# Reshaping a minibinder against the IrrE N-terminal-like domain-containing protein

Our target is the IrrE N-terminal-like domain-containing protein.

Target sequence: MKHGHATASTYHPWRMLRTDWAHVELEHTDDIPCGRLADTNGIDHIRMRRRLYQVERRCALAHELIHLERGNTGECSPALQAEASREAARWLIPWEQLLAAVRWSRGESELADELWVTVPILRARTGALRAVELMEIAFAVHDAHYIMPGDE

Starting binder: MKEEEIEKLKKKALEEVEKYLDEIGLSPDKQKKIIKAVKKIVKKMKDISAEELKELLIEMYNSLGPKIISPVNFILLMKIIAKYYSKIKKVAK

Here is the predicted structure of the unmutated complex.
Amino acid sequence: MKHGHATASTYHPWRMLRTDWAHVELEHTDDIPCGRLADTNGIDHIRMRRRLYQVERRCALAHELIHLERGNTGECSPALQAEASREAARWLIPWEQLLAAVRWSRGESELADELWVTVPILRARTGALRAVELMEIAFAVHDAHYIMPGDE
Amino acid sequence: MKEEEIEKLKKKALEEVEKYLDEIGLSPDKQKKIIKAVKKIVKKMKDISAEELKELLIEMYNSLGPKIISPVNFILLMKIIAKYYSKIKKVAK
């Protein structure tokens, strides 16, 4: 991975769009509810704002693909939006990549950059963790007896 | 001698935490609350086990809450605390 051995595969929302969701139309438009980067009808159409940075496009696409996977049509509640963000964050930031990035990063922005996600997605990932899991991350990357992948 | 080195490490731990909290831009009120909690833990470091330290850190996080310190910033804070705990226990051996 970025500071050592990479995980074998990386979640790739653009590849998923081209393969699993090939019939979904992606429209670039600013005719989207204020404060949103993208939305979807939950069936066959995604709208995405123009002039987004690539990292924003990646995260927004991942979020909307969750809505498509779950068949979330119509106006989604704040709870459904939050759940979509948490699920997208789990796919965008696997546990092992989070551990590896925390080892080398000293700040939130640096950590988000290393993981190639937006800060809101990073916050969705880490905010879903219990205090015990946060502590495990901090101690695992410091501990000289680092746990080997798959020893869980 | 050992006690002097341990006290120097405790001071360095608090200094590094203060610098970190300032660098991430927390308000003075939030910094004060976090520093107060960290000081209590630092005072005990020599005399507690790693498992007890982890319990105190979990309690600190739950007491402060995400409004005071975000999960990411708490991870990074705990990295600093873990580093100095290891150093202090090596000296106290």

Every structure and outcome here comes from a structure prediction model, and nothing was measured.

## Step 1: Leu57Phe and Leu76Ile

We begin with binder replacements Leu57Phe and Leu76Ile, and predicted binding is essentially unchanged. In helix 3, Phe57 meets the target's Phe139 just as leucine did. In helix 4, Ile76 keeps the target's Gly107 and adds Arg106. Both side chains stay hydrophobic and keep their partners, so the starting design remains the running best.

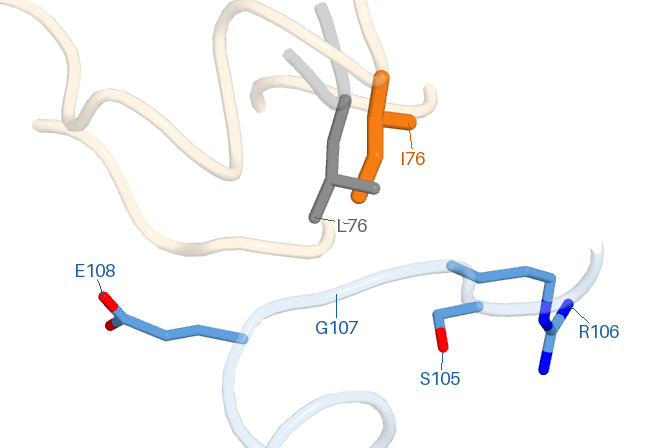
Leu76Ile beside target residues Ser105 to Glu108, with the old side chain gray, the new one orange and the target's residues blue. Here and below, any dashes link polar atoms that lie close in one sampled model; only those that persist from model to model count as bonds in the text.

## Step 2: Leu57Ala and Lys79Tyr

Together, Leu57Ala and Lys79Tyr are predicted to weaken binding greatly. Ala57 trades the target's Phe139 for Met135. Lys79, in helix 4, was hydrogen-bonding to the target backbone at Val102 and Ser105; tyrosine loses those bonds and touches only Val141. Either loss could matter, and we keep neither replacement.

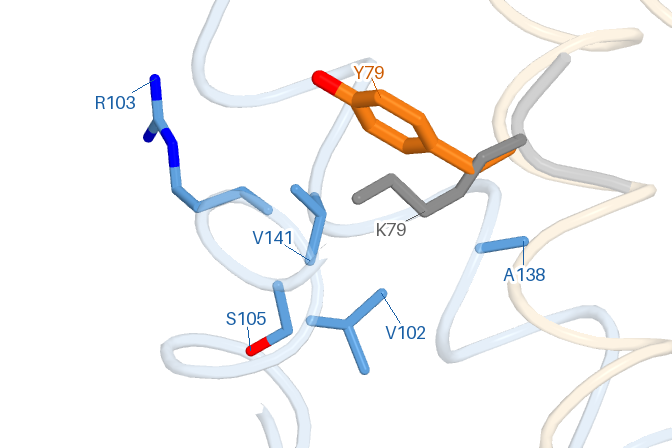
Lys79Tyr with target Val102, Arg103, Ser105, Ala138 and Val141.

## Step 3: Ala82Leu

Ala82Leu, alone in helix 4, is expected to help. Alanine already touched the target's Phe139 and His142, and leucine extends to Ala138 and Ile147 too. The binder's Leu53 and Leu57 let go of Phe139, but filling this largely nonpolar space apparently outweighs that. This becomes the running best.

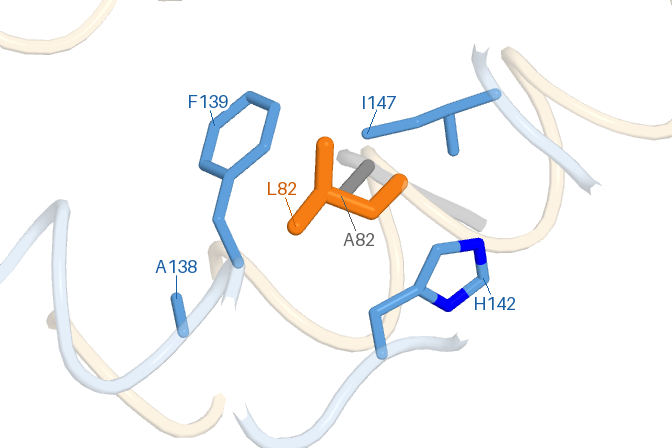
Ala82Leu with target Ala138, Phe139, His142 and Ile147.

## Step 4: Lys54Phe

With Lys54Phe in helix 3, the design ranks lower. Lysine lay along the target's Met135 and Phe139; phenylalanine keeps both and adds Val132 and Glu136. So why the drop? Perhaps a flexible, positive side chain is a better neighbour for acidic Glu136. Lysine stays.

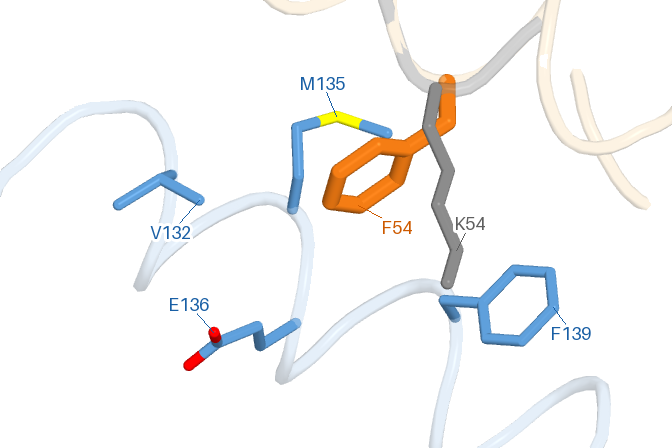
Lys54Phe with target Val132, Met135, Glu136 and Phe139.

## Step 5: Ser70Leu

Next comes Ser70Leu, in the loop before helix 4, and predicted binding is improved. Serine had no lasting contact, whereas leucine rests against the target's Arg123. Remember that arginine has a hydrocarbon stretch beneath its charged tip, which leucine may be covering. We carry Leu70 forward.

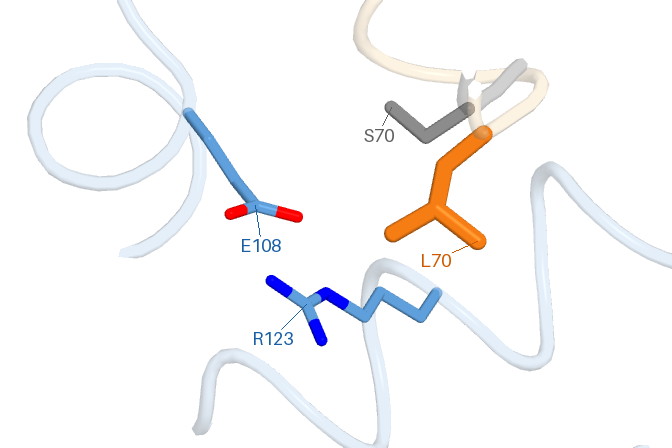
Ser70Leu with target Glu108 and Arg123.

## Step 6: Tyr20Phe and Leu76Phe

The pair Tyr20Phe and Leu76Phe is predicted to strengthen binding. Position 20, in helix 1, only grazes the target's Arg106 before and after. Phe76 keeps Arg106 and Gly107 and adds Ser105 and Leu111. A flat ring plausibly suits this target loop, although we cannot divide the credit. Both replacements join the running best.

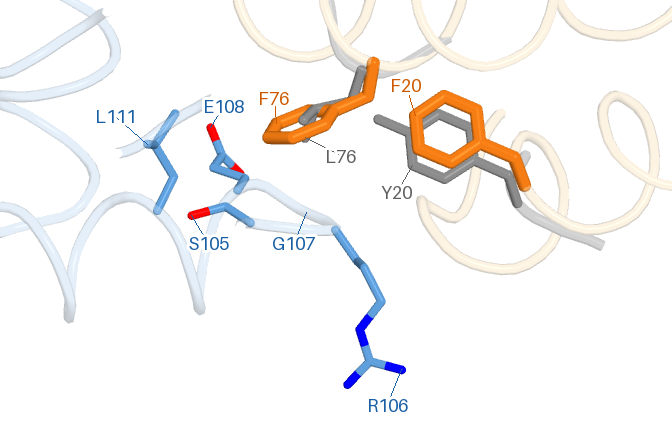
Leu76Phe and Tyr20Phe with target Ser105 to Glu108 and Leu111.

## Step 7: Ala50Met and Phe76Asn

Ala50Met with Phe76Asn ranks far lower. In helix 3, Met50 turns a glancing touch on the target's Phe139 into real contact and reaches Met148. Asn76, however, gives up the ring's packing for a hydrogen bond to the Arg106 backbone, and the binder's Leu70 leaves Arg123. That bond may be poor compensation, though methionine could share the blame. We discard both.

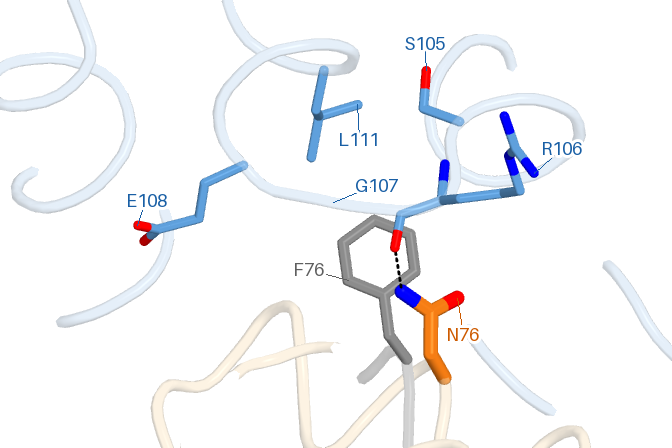
Phe76Asn with target Ser105 to Glu108 and Leu111.

## Step 8: Ile75Trp

Ile75Trp, in helix 4, is expected to hurt badly. Isoleucine sat against the target's Leu134 and Ile137. Tryptophan also reaches Leu98, Val102, Thr126, Leu129 and Ala138, and hydrogen-bonds to the Leu134 backbone. But watch its binder neighbours: Pro71 loses Gly127, and Val72 loses Leu122. The big ring probably disturbs their fit, so Ile75 stays.

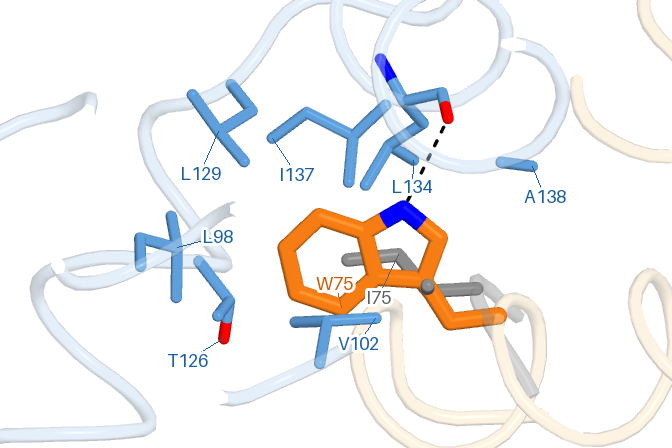
Ile75Trp with target Leu98, Val102, Thr126, Leu129, Leu134, Ile137 and Ala138.

## Step 9: Ile58Phe and Leu70Arg

After Ile58Phe and Leu70Arg, predicted binding is about the same. Phe58, in helix 3, adds the target's Ala131 to Val132 and Met135. Arg70 still lies against the target's Arg123, but brings like charges together. A gain and a penalty may cancel, or neither may matter much. The running best stands.

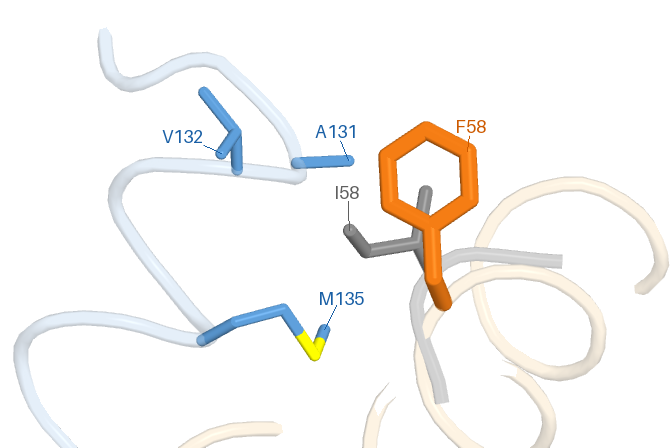
Ile58Phe with target Ala131, Val132 and Met135.

## Step 10: Tyr61Phe and Pro71Tyr

Combining Tyr61Phe and Pro71Tyr reduces predicted binding. Position 61, in helix 3, still meets the target's Ala131 and Leu134, and position 71, in helix 4, still meets Thr126, Gly127 and Leu134. These contacts don't explain the drop, though tyrosine may be too bulky for proline's place. Neither is kept.

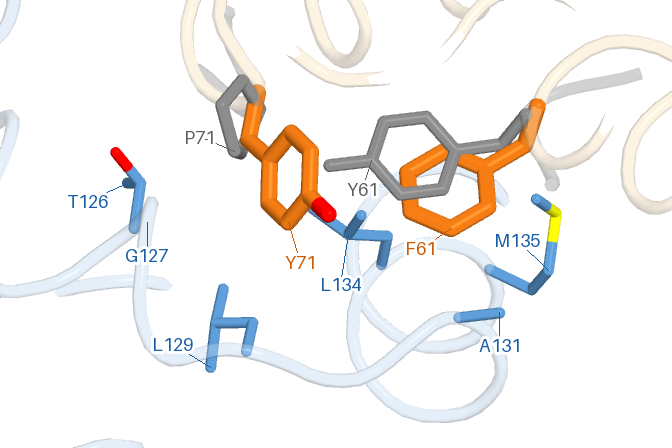
Pro71Tyr and Tyr61Phe with target Thr126, Gly127, Leu129, Ala131, Leu134 and Met135.

## Step 11: Lys90Glu

Lys90Glu leaves predicted binding essentially unchanged. Neither side chain makes a persistent target contact from this late position in helix 4, which is presumably why even a charge reversal passes unnoticed. We stay with lysine.

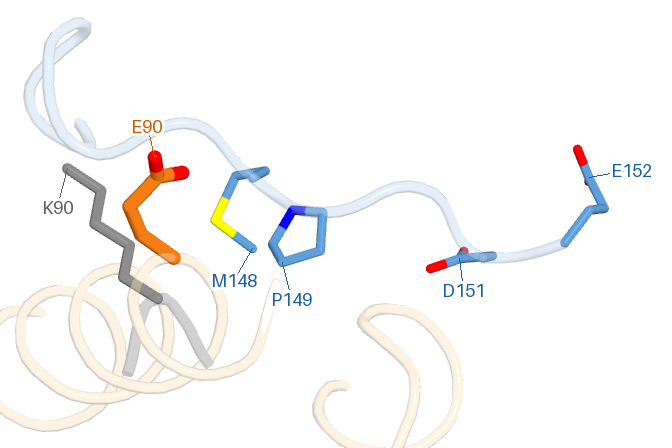
Lys90Glu with target Met148, Pro149, Asp151 and Glu152.

## Step 12: Val72Trp

Val72Trp, early in helix 4, is predicted to weaken binding sharply. Valine nestled among the target's Glu108, Leu122 and Thr126. Tryptophan keeps Glu108 but swaps the others for Val102, Gly107 and Leu111. Meanwhile the binder's Phe76 loses Leu111, and Leu70 loses Arg123. The ring seems to crowd out useful neighbours, and valine remains.

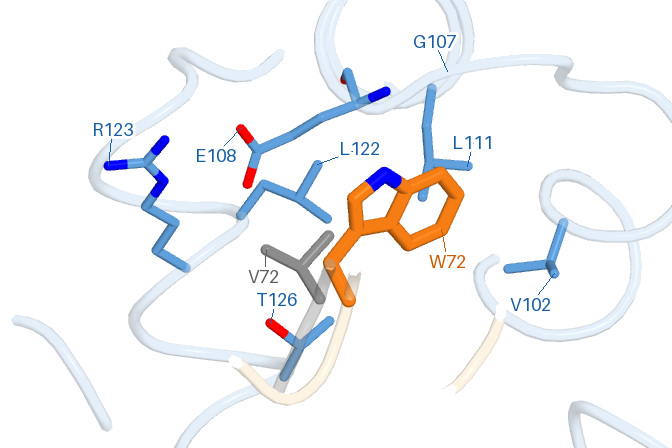
Val72Trp with target Val102, Gly107, Glu108, Leu111, Leu122, Arg123 and Thr126.

## Step 13: Pro71Ala and Phe74Ile

With Pro71Ala and Phe74Ile, both in helix 4, the design ranks about level. Alanine holds the target's Thr126 and Leu134 but loses Gly127. Ile74 touches Leu134, where phenylalanine had no stable contact. A small residue thus seems tolerable at 71, at least in this pairing. The running best is unchanged.

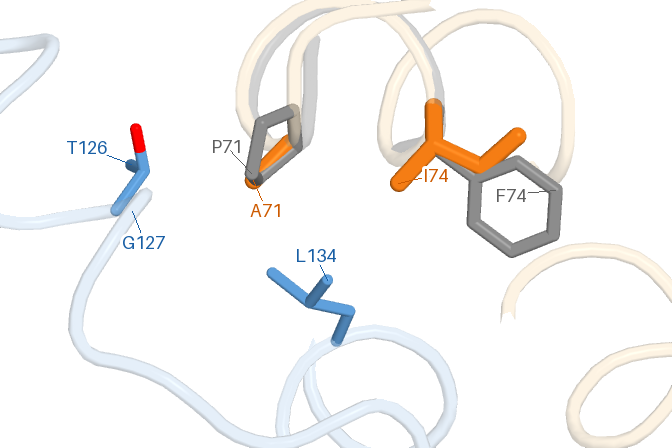
Pro71Ala and Phe74Ile with target Thr126, Gly127 and Leu134.

## Step 14: Ile75Met and Lys79Tyr

Ile75Met plus Lys79Tyr is expected to hurt. Met75 keeps the target's Ile137 but exchanges Leu134 for Val102. Tyr79 gains His142 and a hydrogen bond to His145, yet again loses lysine's bonds to the target backbone. That recurring loss suggests lysine matters, though tyrosine is never tested alone. We drop both.

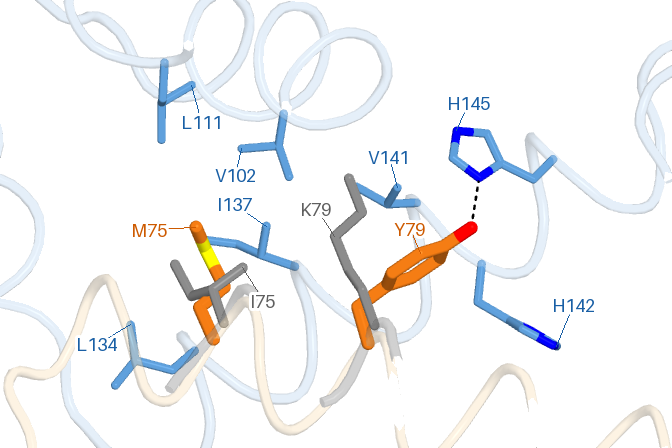
Lys79Tyr and Ile75Met with target Val102, Leu111, Leu134, Ile137, Val141, His142 and His145.

## Step 15: Leu57Met and Phe76Ile

For Leu57Met with Phe76Ile, predicted binding is greatly reduced. Met57 keeps the target's Phe139 and adds Met135, while Ile76 retains only Arg106, and the binder's Leu70 slips off Arg123. Isoleucine looked harmless in step 1, but there it replaced leucine; here it replaces a broader ring. That is the likelier cause, and neither replacement survives.

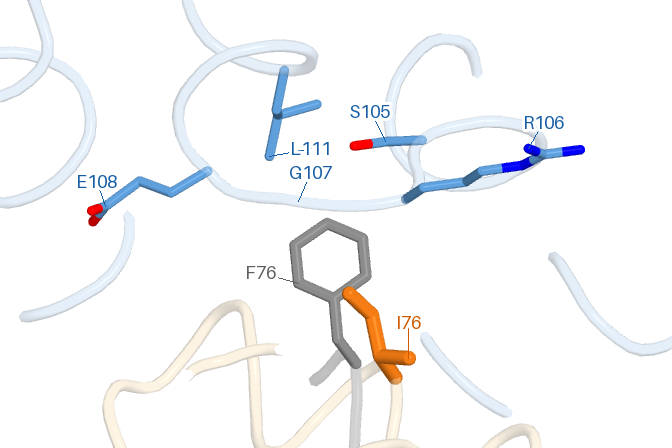
Phe76Ile with target Ser105 to Glu108 and Leu111.

## Step 16: Leu53Trp

Leu53Trp, in helix 3, ranks lower. Both side chains touch the target's Phe139, so the extra bulk finds no new partner. The binder's Lys79 even gains a hydrogen bond to the Arg103 backbone, leaving the decline unexplained by contacts. Leucine stays.

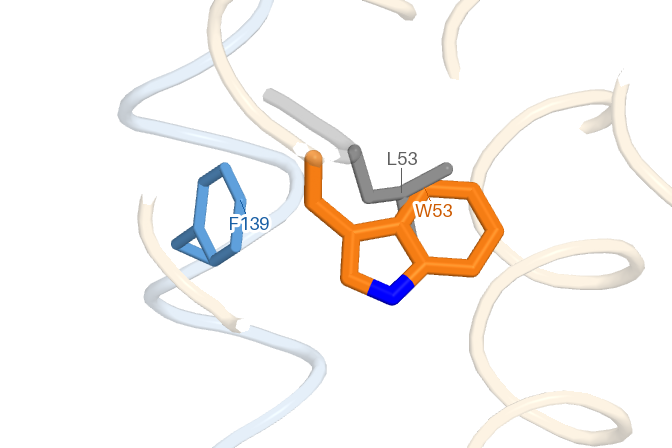
Leu53Trp with target Phe139.

## Step 17: Pro71Leu

Pro71Leu is predicted to weaken binding. Leucine abandons the target's Thr126, Gly127 and Leu134 for Leu129, and the binder shifts its position. In helix 3, Lys54 picks up Ala138 and His142, while Leu53 and Leu57 lose Phe139. Taken with tyrosine and alanine, this suggests little spare room at 71. We keep proline.

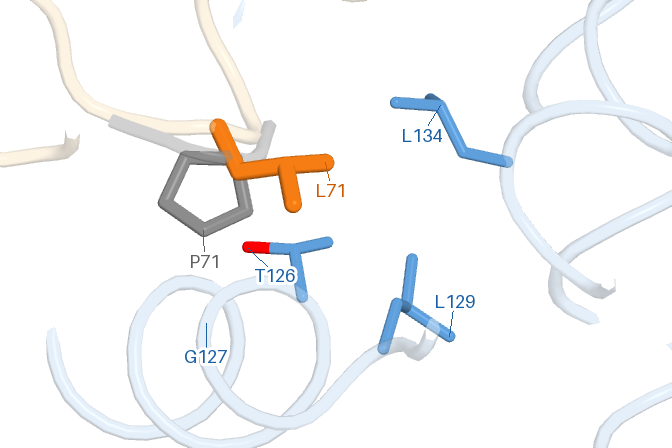
Pro71Leu with target Thr126, Gly127, Leu129 and Leu134.

## What the target wants

The best design overall comes from step 6 and carries Tyr20Phe, Ser70Leu, Leu76Phe and Ala82Leu. It ranks far higher than the start, with a confidently predicted interface.

Final binder: MKEEEIEKLKKKALEEVEKFLDEIGLSPDKQKKIIKAVKKIVKKMKDISAEELKELLIEMYNSLGPKIILPVNFIFLMKIILKYYSKIKKVAK

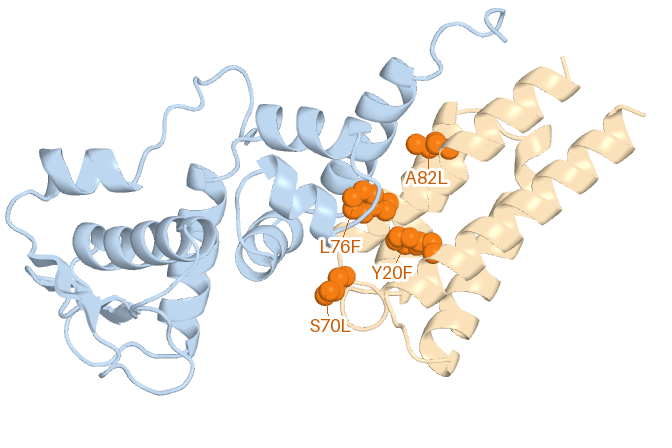
The final complex, with the target pale blue, the binder pale orange and side chains that differ from the start as orange spheres.

The predictions favor a mostly nonpolar face built from binder helices 3 and 4. Leu53, Lys54, Leu57, Ile58, Tyr61 and Met78 cover the target helix from Ala131 to Phe139. Leucine is favored at 82, beside the target's Phe139 and His142, and at 70, against Arg123. An aromatic ring appears to suit 76, over the target's Ser105 to Gly107, though the evidence comes from paired replacements.

For polar anchors, the models support keeping Lys79, bonded to the target backbone; Ser86, never varied, bonds to His142. They favor compact residues at the start of helix 4: proline or perhaps alanine at 71, valine at 72 and isoleucine at 75.

They argue against tryptophan at 53, 72 or 75, phenylalanine at 54, leucine at 71 and, less certainly, shrinking Phe76. In these predictions, a larger side chain helps where there seems to be room for it, and extra contacts alone are no guarantee.